The starting design is a 117-residue nanobody that sits against an ACB domain-containing protein, using all three CDR loops and a little of its framework.

Target sequence: MSAEAKFNKAVSIVGSLPKDGPVQPTQDDQLTFYGLYKQATVGDVTSKRPGMFDLAGKYKWDAWNKNQGMSKEDAQQAYVDALLEILKKHEDEGDSAQYIEQIQNA

Starting nanobody: QLQLVESGGGLVQAGGSMRLSCAASGSYKYPLDGWHRQAPGKQRELVAAIDNDGTWYDDSVKGRFTISRDNTKNTVYLQMNSLKVEDTAVYYCARLVFISLGAKKYWGQGTQVTVSS

Structure prediction before any mutation:
């Protein structure tokens, strides 16, 4: 089905994950989701890399920049795949199986 | 909880050298570490910083001070050469850590450096 429909569902799920739930994206996972989201919605980064003293901005920029050249559709699919990988590790816990089904049926 | 403990301060003659150490508890992947100093009656100022990509120095210490980091010991160093009386201050290490797509800053308790002429 449409990569965009699955992508939109995946973004919603990431944003709604319970803070005390079994699925806790790592910092690297959070950067991956951020970078793919920007690639999928904006495309290639065109701004300059932030300096040392904008620590969060620098690592967010790096996460976006590493996807340079990826099409918006491929970035959407990569975002979905990244979330599915995490959810499948916890398939028997919390709402993970429901989230997987929601993504598959989007 | 991140804790930072400075050591290595003390009394040194002008022109001398001294190395400060900052041992950190806890491991973070993307820290920005810095050394600040506060002389009597003055505002605290950043003198050197280091992250995974490089270093930064205030103009007042360039060429005399070197910041470095040993990730296996989770320790940040400040090598201070050609010390001047004006370098007399309490030196604080700080660590800015990247968490939850944001940042949080932690401070040490400080170590006194006194440069006598």
């Amino acid at each position: 089905m449409s990569a965009e429909a699955k992508f939109n569902k995946a973004v919603s799920i990431v944003g709604s994950l319970p803070k005390d739930g079994p699925v806790q994206p790592t910092q690297d996972d959070q950067l991956t989701f951020y970078g793919l989201y920007k690639q999928a919605t904006v495309g290639d980064v065109t701004s300059k890399r932030p300096g040392m003293f904008d620590l969060a901005g620098k690592y967010k920029w790096d996460a976006w920049n590493k996807n340079q050249g990826m099409s918006k559709e491929d970035a959407q699919q990569a975002y979905v795949d990244a979330l599915l990988e995490i959810l499948k590790k916890h398939e028997d816990e919390g709402d993970s199986a429901q989230y997987i089904e929601q993504i598959q049926n989007a | 909880q991140l804790q930072l403990v400075e050591s290595g301060g003390g009394l040194v003659q002008a022109g001398g050298s001294m190395r400060l150490s900052c041992a950190a508890s806890g491991s973070y992947k993307y820290p920005l570490d810095g050394w600040h100093r506060q002389a009597p009656g003055k505002q605290r100022e950043l003198v050197a910083a280091i992250d995974n990509d490089g270093t930064w120095y205030d103009d007042s210490v360039k060429g005399r001070f070197t910041i470095s980091r040993d990730n296996t010991k989770n320790t940040v160093y400040l090598q201070m050469n050609s010390l001047k009386v004006e370098d007399t201050a309490v030196y604080y290490c700080a660590r800015l850590v990247f968490i939850s797509l944001g940042a949080k800053k932690y401070w040490g308790q400080g170590t006194q450096v006194t440069v006598s002429s």

Residues are numbered sequentially along each chain, not by an antibody scheme. All structures and shifts in binding are computed predictions, unconfirmed by measurement.

On a target loop, Met52 and Phe53 are covered by the binder's Leu32 and Trp56, with its Leu46 and Ala49 also meeting the phenylalanine. Alongside, binder Asp51 forms a salt bridge with target Lys58, and binder Asp53 pairs with target Arg49 and Lys58.

CDR3 lies on the target's helices, with Leu96 on target Leu55 and Leu101 on target Gln30 and Leu31. Binder Phe98 rests among target Gln27, Leu31, Ala56 and Tyr59 and makes a backbone hydrogen bond to the glutamine. From CDR1, Tyr30 also reaches target Tyr59. Each mutant is made from, and compared with, the best design so far, called the working design.

## Mutant 1

Lys29Ile, Phe98Leu and Ile99Asp together are expected to reduce affinity greatly. Originally, binder Lys29 and Ile99 only brush target Gln27, while Phe98 is well packed. Removing a positive charge and adding a negative one near target Asp28 could be unfavorable, but the mutant cannot be placed reliably, so the cause stays open.

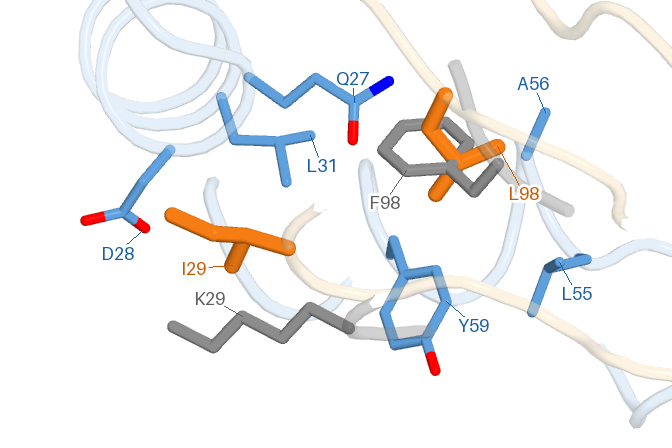
Phe98Leu and Lys29Ile, with old side chains in gray and new ones in orange, near target Gln27, Asp28, Leu31 and Tyr59 in blue. In every panel, a dashed line is a polar contact in that particular model; a bond that most other predictions lack is treated as absent in the text.

## Mutant 2

Ala49Glu with Phe98Val scores far below the working design. Binder Ala49 normally lies against target Phe53, where a longer, charged side chain would plausibly fit badly. No dependable complex emerges to show this.

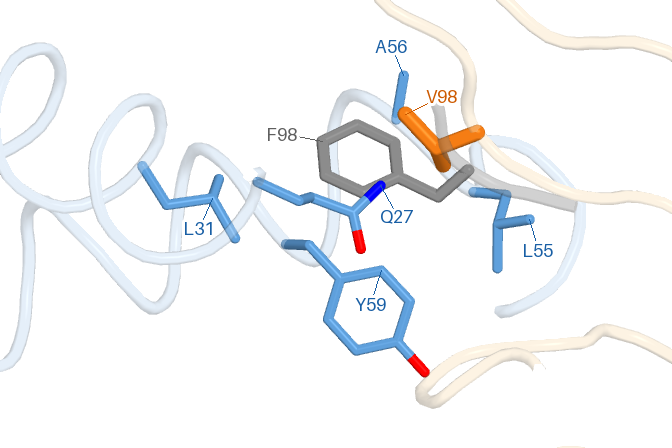
Phe98Val laid onto the earlier design's pose, near target Gln27, Leu31 and Tyr59.

## Mutant 3

Phe98Val alone is predicted to be harmless, though it offers no gain and is not kept. Valine gives up the hydrogen bond to target Gln27 and settles on target Leu55 and Tyr59. An aromatic ring therefore seems dispensable here, which points to Ala49Glu, alone or in combination, as the trouble in mutant 2.

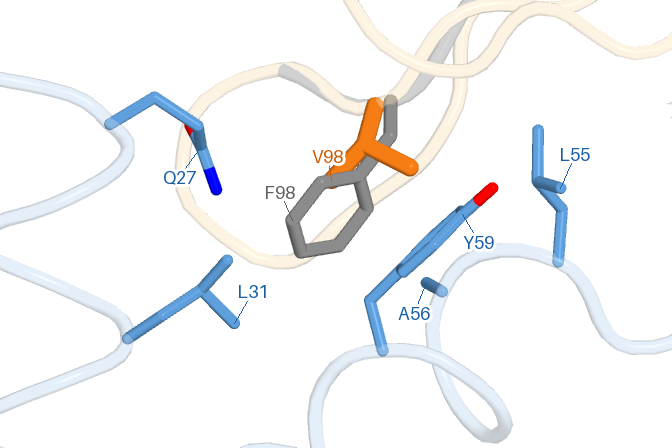
Phe98Val beside target Gln27, Leu55 and Tyr59.

## Mutant 4

With Phe98Thr and Gly102Leu, the nanobody is predicted to bind more weakly. Threonine adds a hydrogen bond to target Gln27 and touches target Leu55 and Ala56, but leaves target Leu31 and Tyr59. Binder Leu102 finds no lasting partner where glycine grazed target Ala56. Either polarity on a greasy surface or lost glycine flexibility could be responsible.

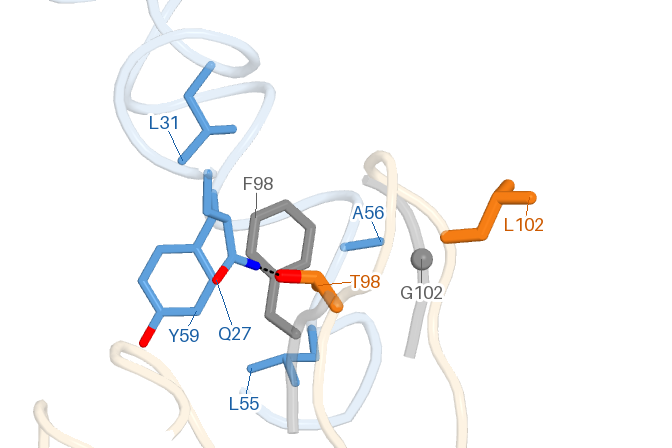
Phe98Thr and Gly102Leu with target Gln27, Leu55 and Ala56.

## Mutant 5

Gly54Met, Ser100Thr and Leu101Arg are predicted to be very harmful as a set. Of the original residues, only binder Leu101 packs firmly, on target Gln30 and Leu31. Putting a charge there is a reasonable suspect, but the mutant's placement is too uncertain to separate the changes.

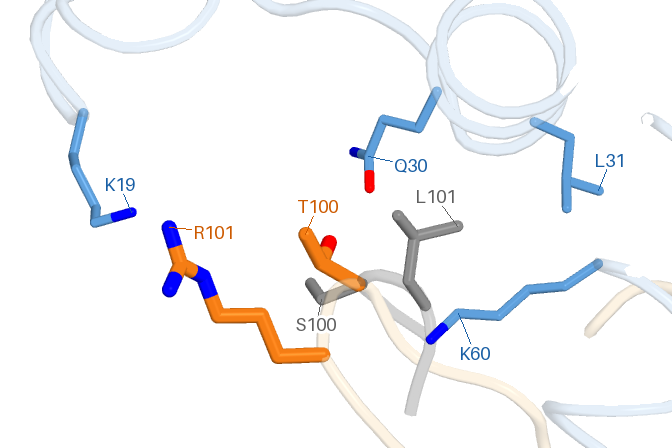
Leu101Arg and Ser100Thr laid onto the earlier design's pose, near target Lys19, Gln30, Leu31 and Lys60.

## Mutant 6

The combination of Leu32Val, Gly54Arg and Phe98Leu scores far below the working design. It trims hydrophobic side chains facing both the target loop and the helices. It also adds a positive charge beside binder Asp53, which might disturb pairing with target Arg49 and Lys58. Without a trustworthy structure, these remain guesses.

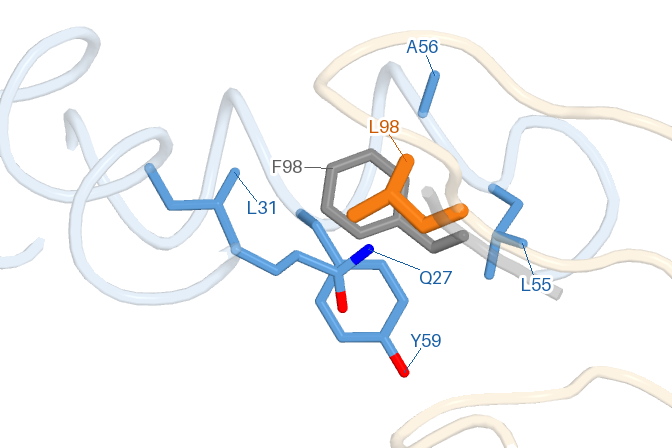
Phe98Leu among target Gln27, Leu31, Ala56 and Tyr59.

## Mutant 7

Pairing Leu32Trp with Trp56Met is expected to reduce affinity sharply. Both original residues cover target Met52 and Phe53. Enlarging one while removing the other's ring may spoil the fit even though both stay hydrophobic, but no clear binding arrangement is predicted.

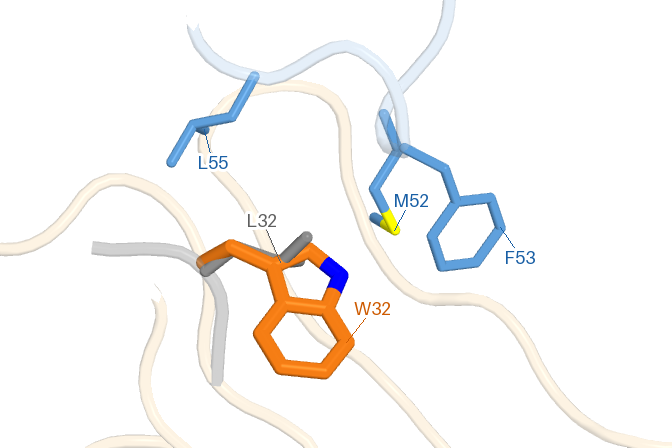
Leu32Trp laid onto the earlier design's pose, beside target Met52, Phe53 and Leu55.

## Mutant 8

Pro31Arg is expected to enhance affinity, and it enters the working design. Proline has no stable contact, and arginine only skims target Leu55 and Tyr59. More happens elsewhere: binder Tyr30 meets target Asp28, binder Asn52 hydrogen-bonds to target Tyr59, and binder Leu101 reaches target Tyr34. Binder Phe98 meanwhile loses its packing on target Gln27 and Tyr59. The benefit may be indirect, with CDR1 resettling once proline's backbone constraint is gone.

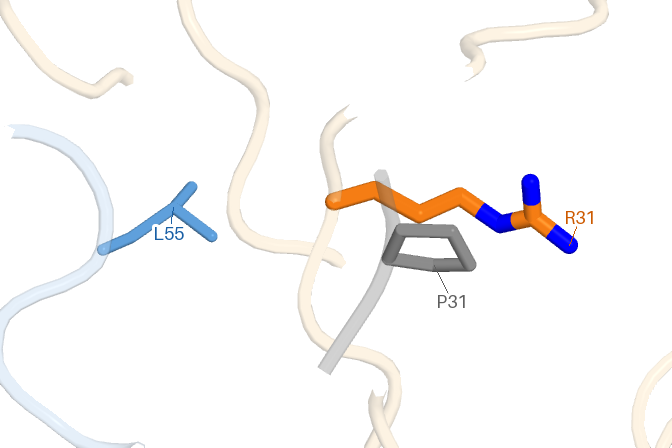
Pro31Arg near target Leu55.

## Mutant 9

Leu32Val plus Phe98Trp is predicted to be harmful. Tryptophan spreads further over the helices, adding packing on target Gln27, Leu55 and Tyr59. However, valine falls short of target Phe53, and hydrogen bonds to target Tyr59 and Lys60 disappear. Broader contact at one position need not improve the whole interface.

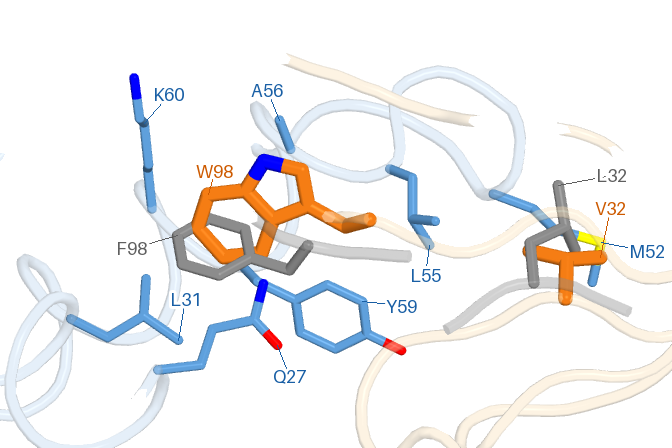
Phe98Trp and Leu32Val with target Gln27, Met52, Leu55, Tyr59 and Lys60.

## Mutant 10

Carrying Trp56Tyr and Phe98Leu, the nanobody is predicted to bind more tightly, and both changes are kept. Tyrosine holds target Phe53 but releases target Met52. Leucine retains the backbone hydrogen bond and fits against target Gln27, Leu31 and Ala56, while binder Leu101 gains contact with target Leu31. A compact side chain may let CDR3 seat better, though neither change is isolated. Evidently Phe98Leu, also present in mutants 1 and 6, can belong to a favorable combination.

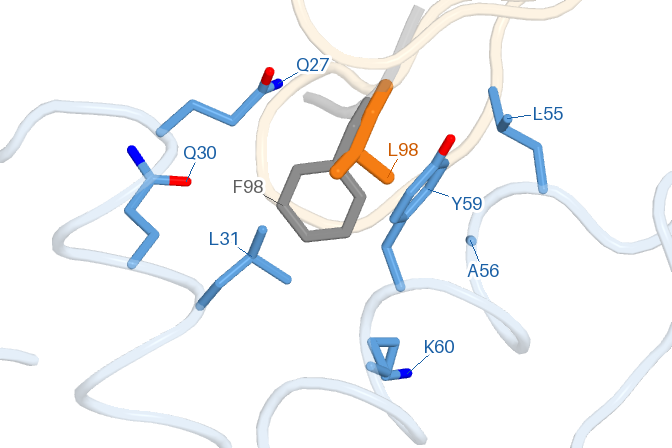
Phe98Leu against target Gln27, Leu31 and Ala56.

## Mutant 11

Asp51Asn, Asp53Glu and Leu101Ile together score below the working design. Binder Glu53 and Ile101 preserve their predecessors' contacts. Neutral Asn51 still touches target Met52 but cannot form the salt bridge with target Lys58, making that lost charge the likeliest cause.

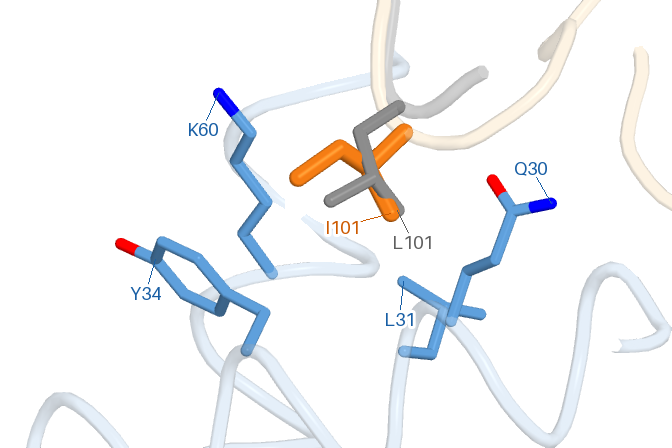
Leu101Ile beside target Gln30, Leu31, Tyr34 and Lys60.

## Mutant 12

Asp51Leu with Leu98Tyr is expected to reduce affinity severely. Leucine touches target Lys58 without balancing its charge. The bulkier tyrosine trades packing on target Gln27 for target Lys60, and binder Leu101 comes away from target Gln30 and Leu31. Disturbing both halves of the site may explain the size of the drop.

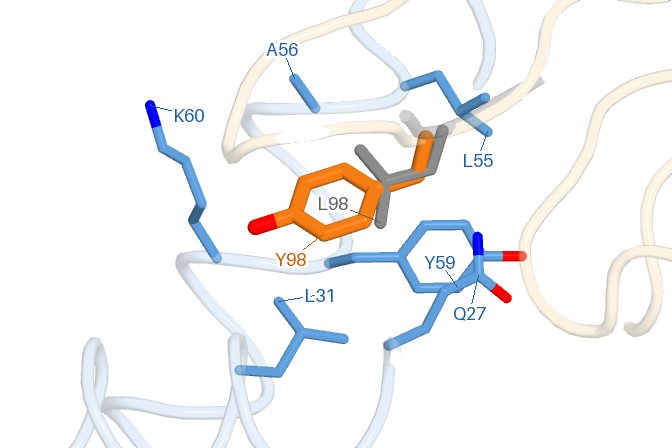
Leu98Tyr among target Gln27, Leu31, Ala56 and Lys60.

## Mutant 13

Leu96Thr scores about level with the working design, which stays as it is. Threonine still rests on target Leu55, presumably through its methyl group, and binder Ala49 picks up target Phe53. A full-sized leucine appears unnecessary here.

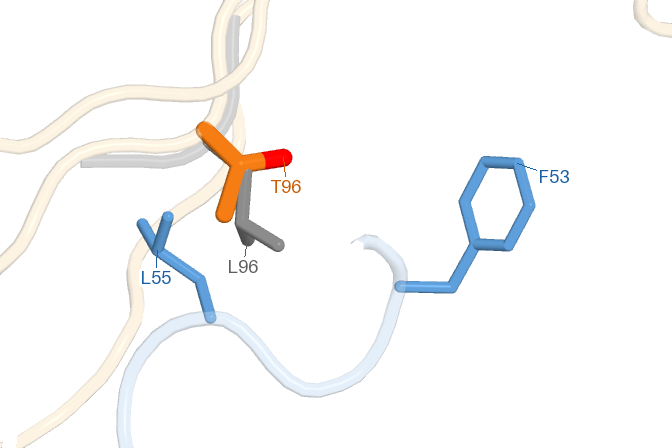
Leu96Thr near target Phe53 and Leu55.

## Mutant 14

The mutant bearing Ile50Met, Tyr56Phe and Leu101Val is predicted to bind more weakly. Binder position 50 stays peripheral, and Phe56 keeps hold of target Phe53. Valine, however, loses target Gln30 and Leu31 and merely grazes target Ala56 and Lys60. Since isoleucine kept the original contacts in mutant 11, insufficient reach is a plausible explanation.

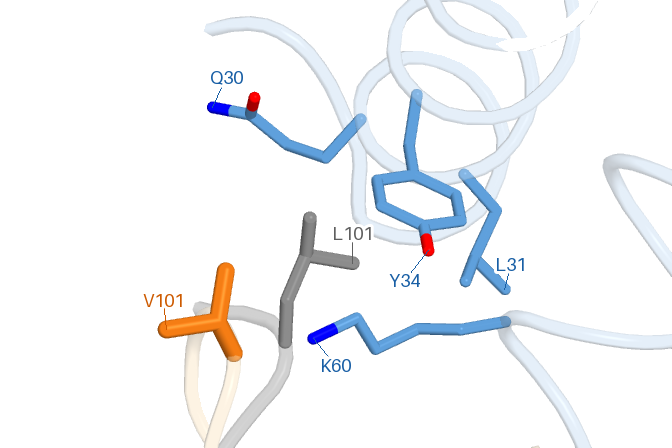
Leu101Val with target Gln30, Leu31, Tyr34 and Lys60.

## Mutant 15

Tyr56Glu and Ser100Arg are expected to leave affinity roughly unchanged, and are not kept. Glutamate lies against target Met52 as well as Phe53, perhaps using its methylene groups in place of the ring. Arginine, like serine, hardly engages target Gln27 and Gln30. Both positions appear tolerant, although opposing effects could cancel.

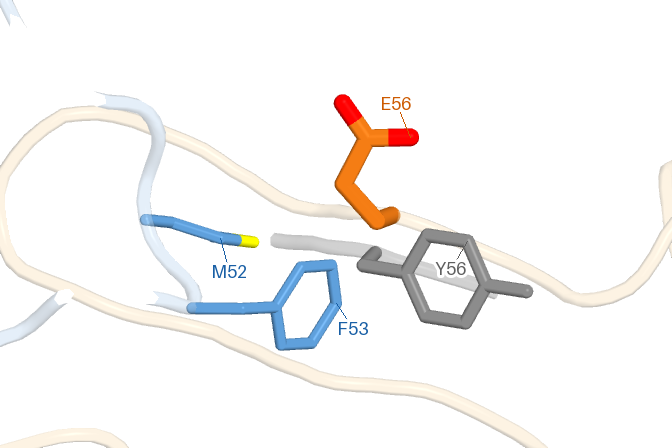
Tyr56Glu beside target Met52 and Phe53.

## Mutant 16

Tyr56Trp, Leu96Thr and Ser100Gly are jointly predicted to be helpful, and this mutant becomes the working design. The restored tryptophan stays on target Phe53, which binder Ala49 also meets, and threonine stays on target Leu55. Glycine makes a backbone hydrogen bond to target Gln27 that serine lacked, while binder Tyr30 loses its packing on target Asp28. Glycine's flexibility may permit the new bond. Leu96Thr was neutral alone, but the credit cannot be assigned to any one change.

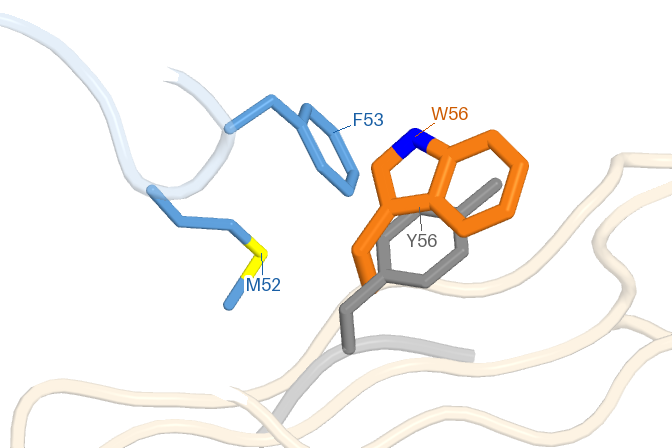
Tyr56Trp beside target Met52 and Phe53.

## Mutant 17

Leu32Val, Asp53Glu and Trp56Tyr score about the same as the working design and are not adopted. Glutamate maintains the salt bridges to target Arg49 and Lys58, and tyrosine remains on target Phe53. Valine again loses that phenylalanine, and binder Leu101 leaves target Lys60. These losses seem affordable here, which cautions against blaming Leu32Val alone for mutants 6 and 9.

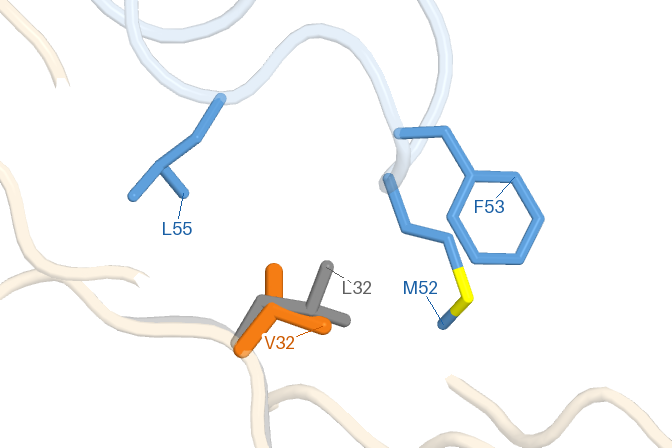
Leu32Val near target Met52, Phe53 and Leu55.

## Mutant 18

Asp51Phe is expected to reduce affinity. The ring contacts target Met52 and Phe53, but the salt bridge to target Lys58 is gone. Binder Leu32 also loses target Met52, and binder Ala49 loses target Phe53. New packing on target Asp28 and Tyr59 apparently does not compensate. This single change supports the inference from mutants 11 and 12 that the aspartate's charge matters.

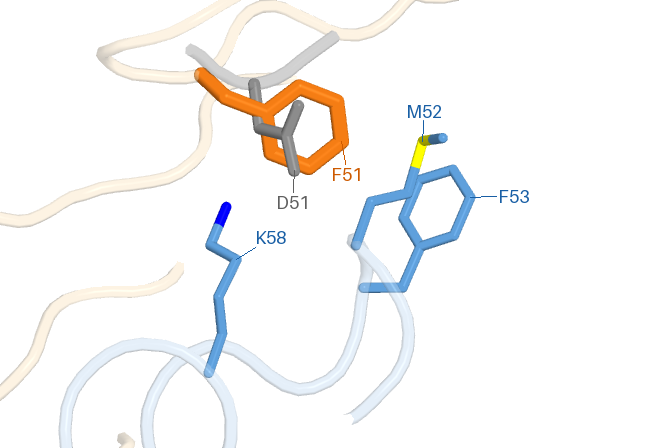
Asp51Phe with target Met52, Phe53 and Lys58.

## The resulting design

Mutant 16 is the best overall: QLQLVESGGGLVQAGGSMRLSCAASGSYKYRLDGWHRQAPGKQRELVAAIDNDGTWYDDSVKGRFTISRDNTKNTVYLQMNSLKVEDTAVYYCARTVLIGLGAKKYWGQGTQVTVSS

It differs from the start by Pro31Arg, Leu96Thr, Phe98Leu and Ser100Gly, and is predicted to bind far more tightly. Its confidently modelled interface also shows target Asp28 forming a salt bridge with binder Lys29 and a hydrogen bond with binder Tyr30.

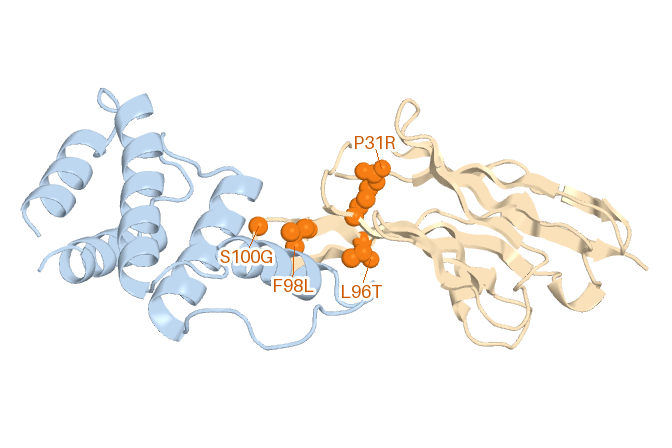
The whole final complex, with the target in pale blue, the binder in pale orange and side chains that differ from the start as orange spheres.

## What this target wants

Around the target loop, the predictions favor acidic partners for target Arg49 and Lys58: aspartate at binder position 51, and aspartate or probably glutamate at 53. They also favor a hydrophobic cover for target Met52 and Phe53, supplied by binder Leu32, Leu46, a small Ala49 and Trp56, although position 56 accepts alternatives.

On the helices, they favor a moderately sized hydrophobic residue at binder position 98 and one with leucine's reach at 101, both meeting target Leu31. Threonine suffices at binder position 96, arginine is preferred to proline at 31, and glycine at 100 accompanies a backbone bond to target Gln27.

The clearest thing to avoid is removing the charge of binder Asp51. Evidence from combined changes also argues against glutamate at binder position 49, tryptophan at 32, rings larger than phenylalanine at 98, and a short or charged side chain at 101.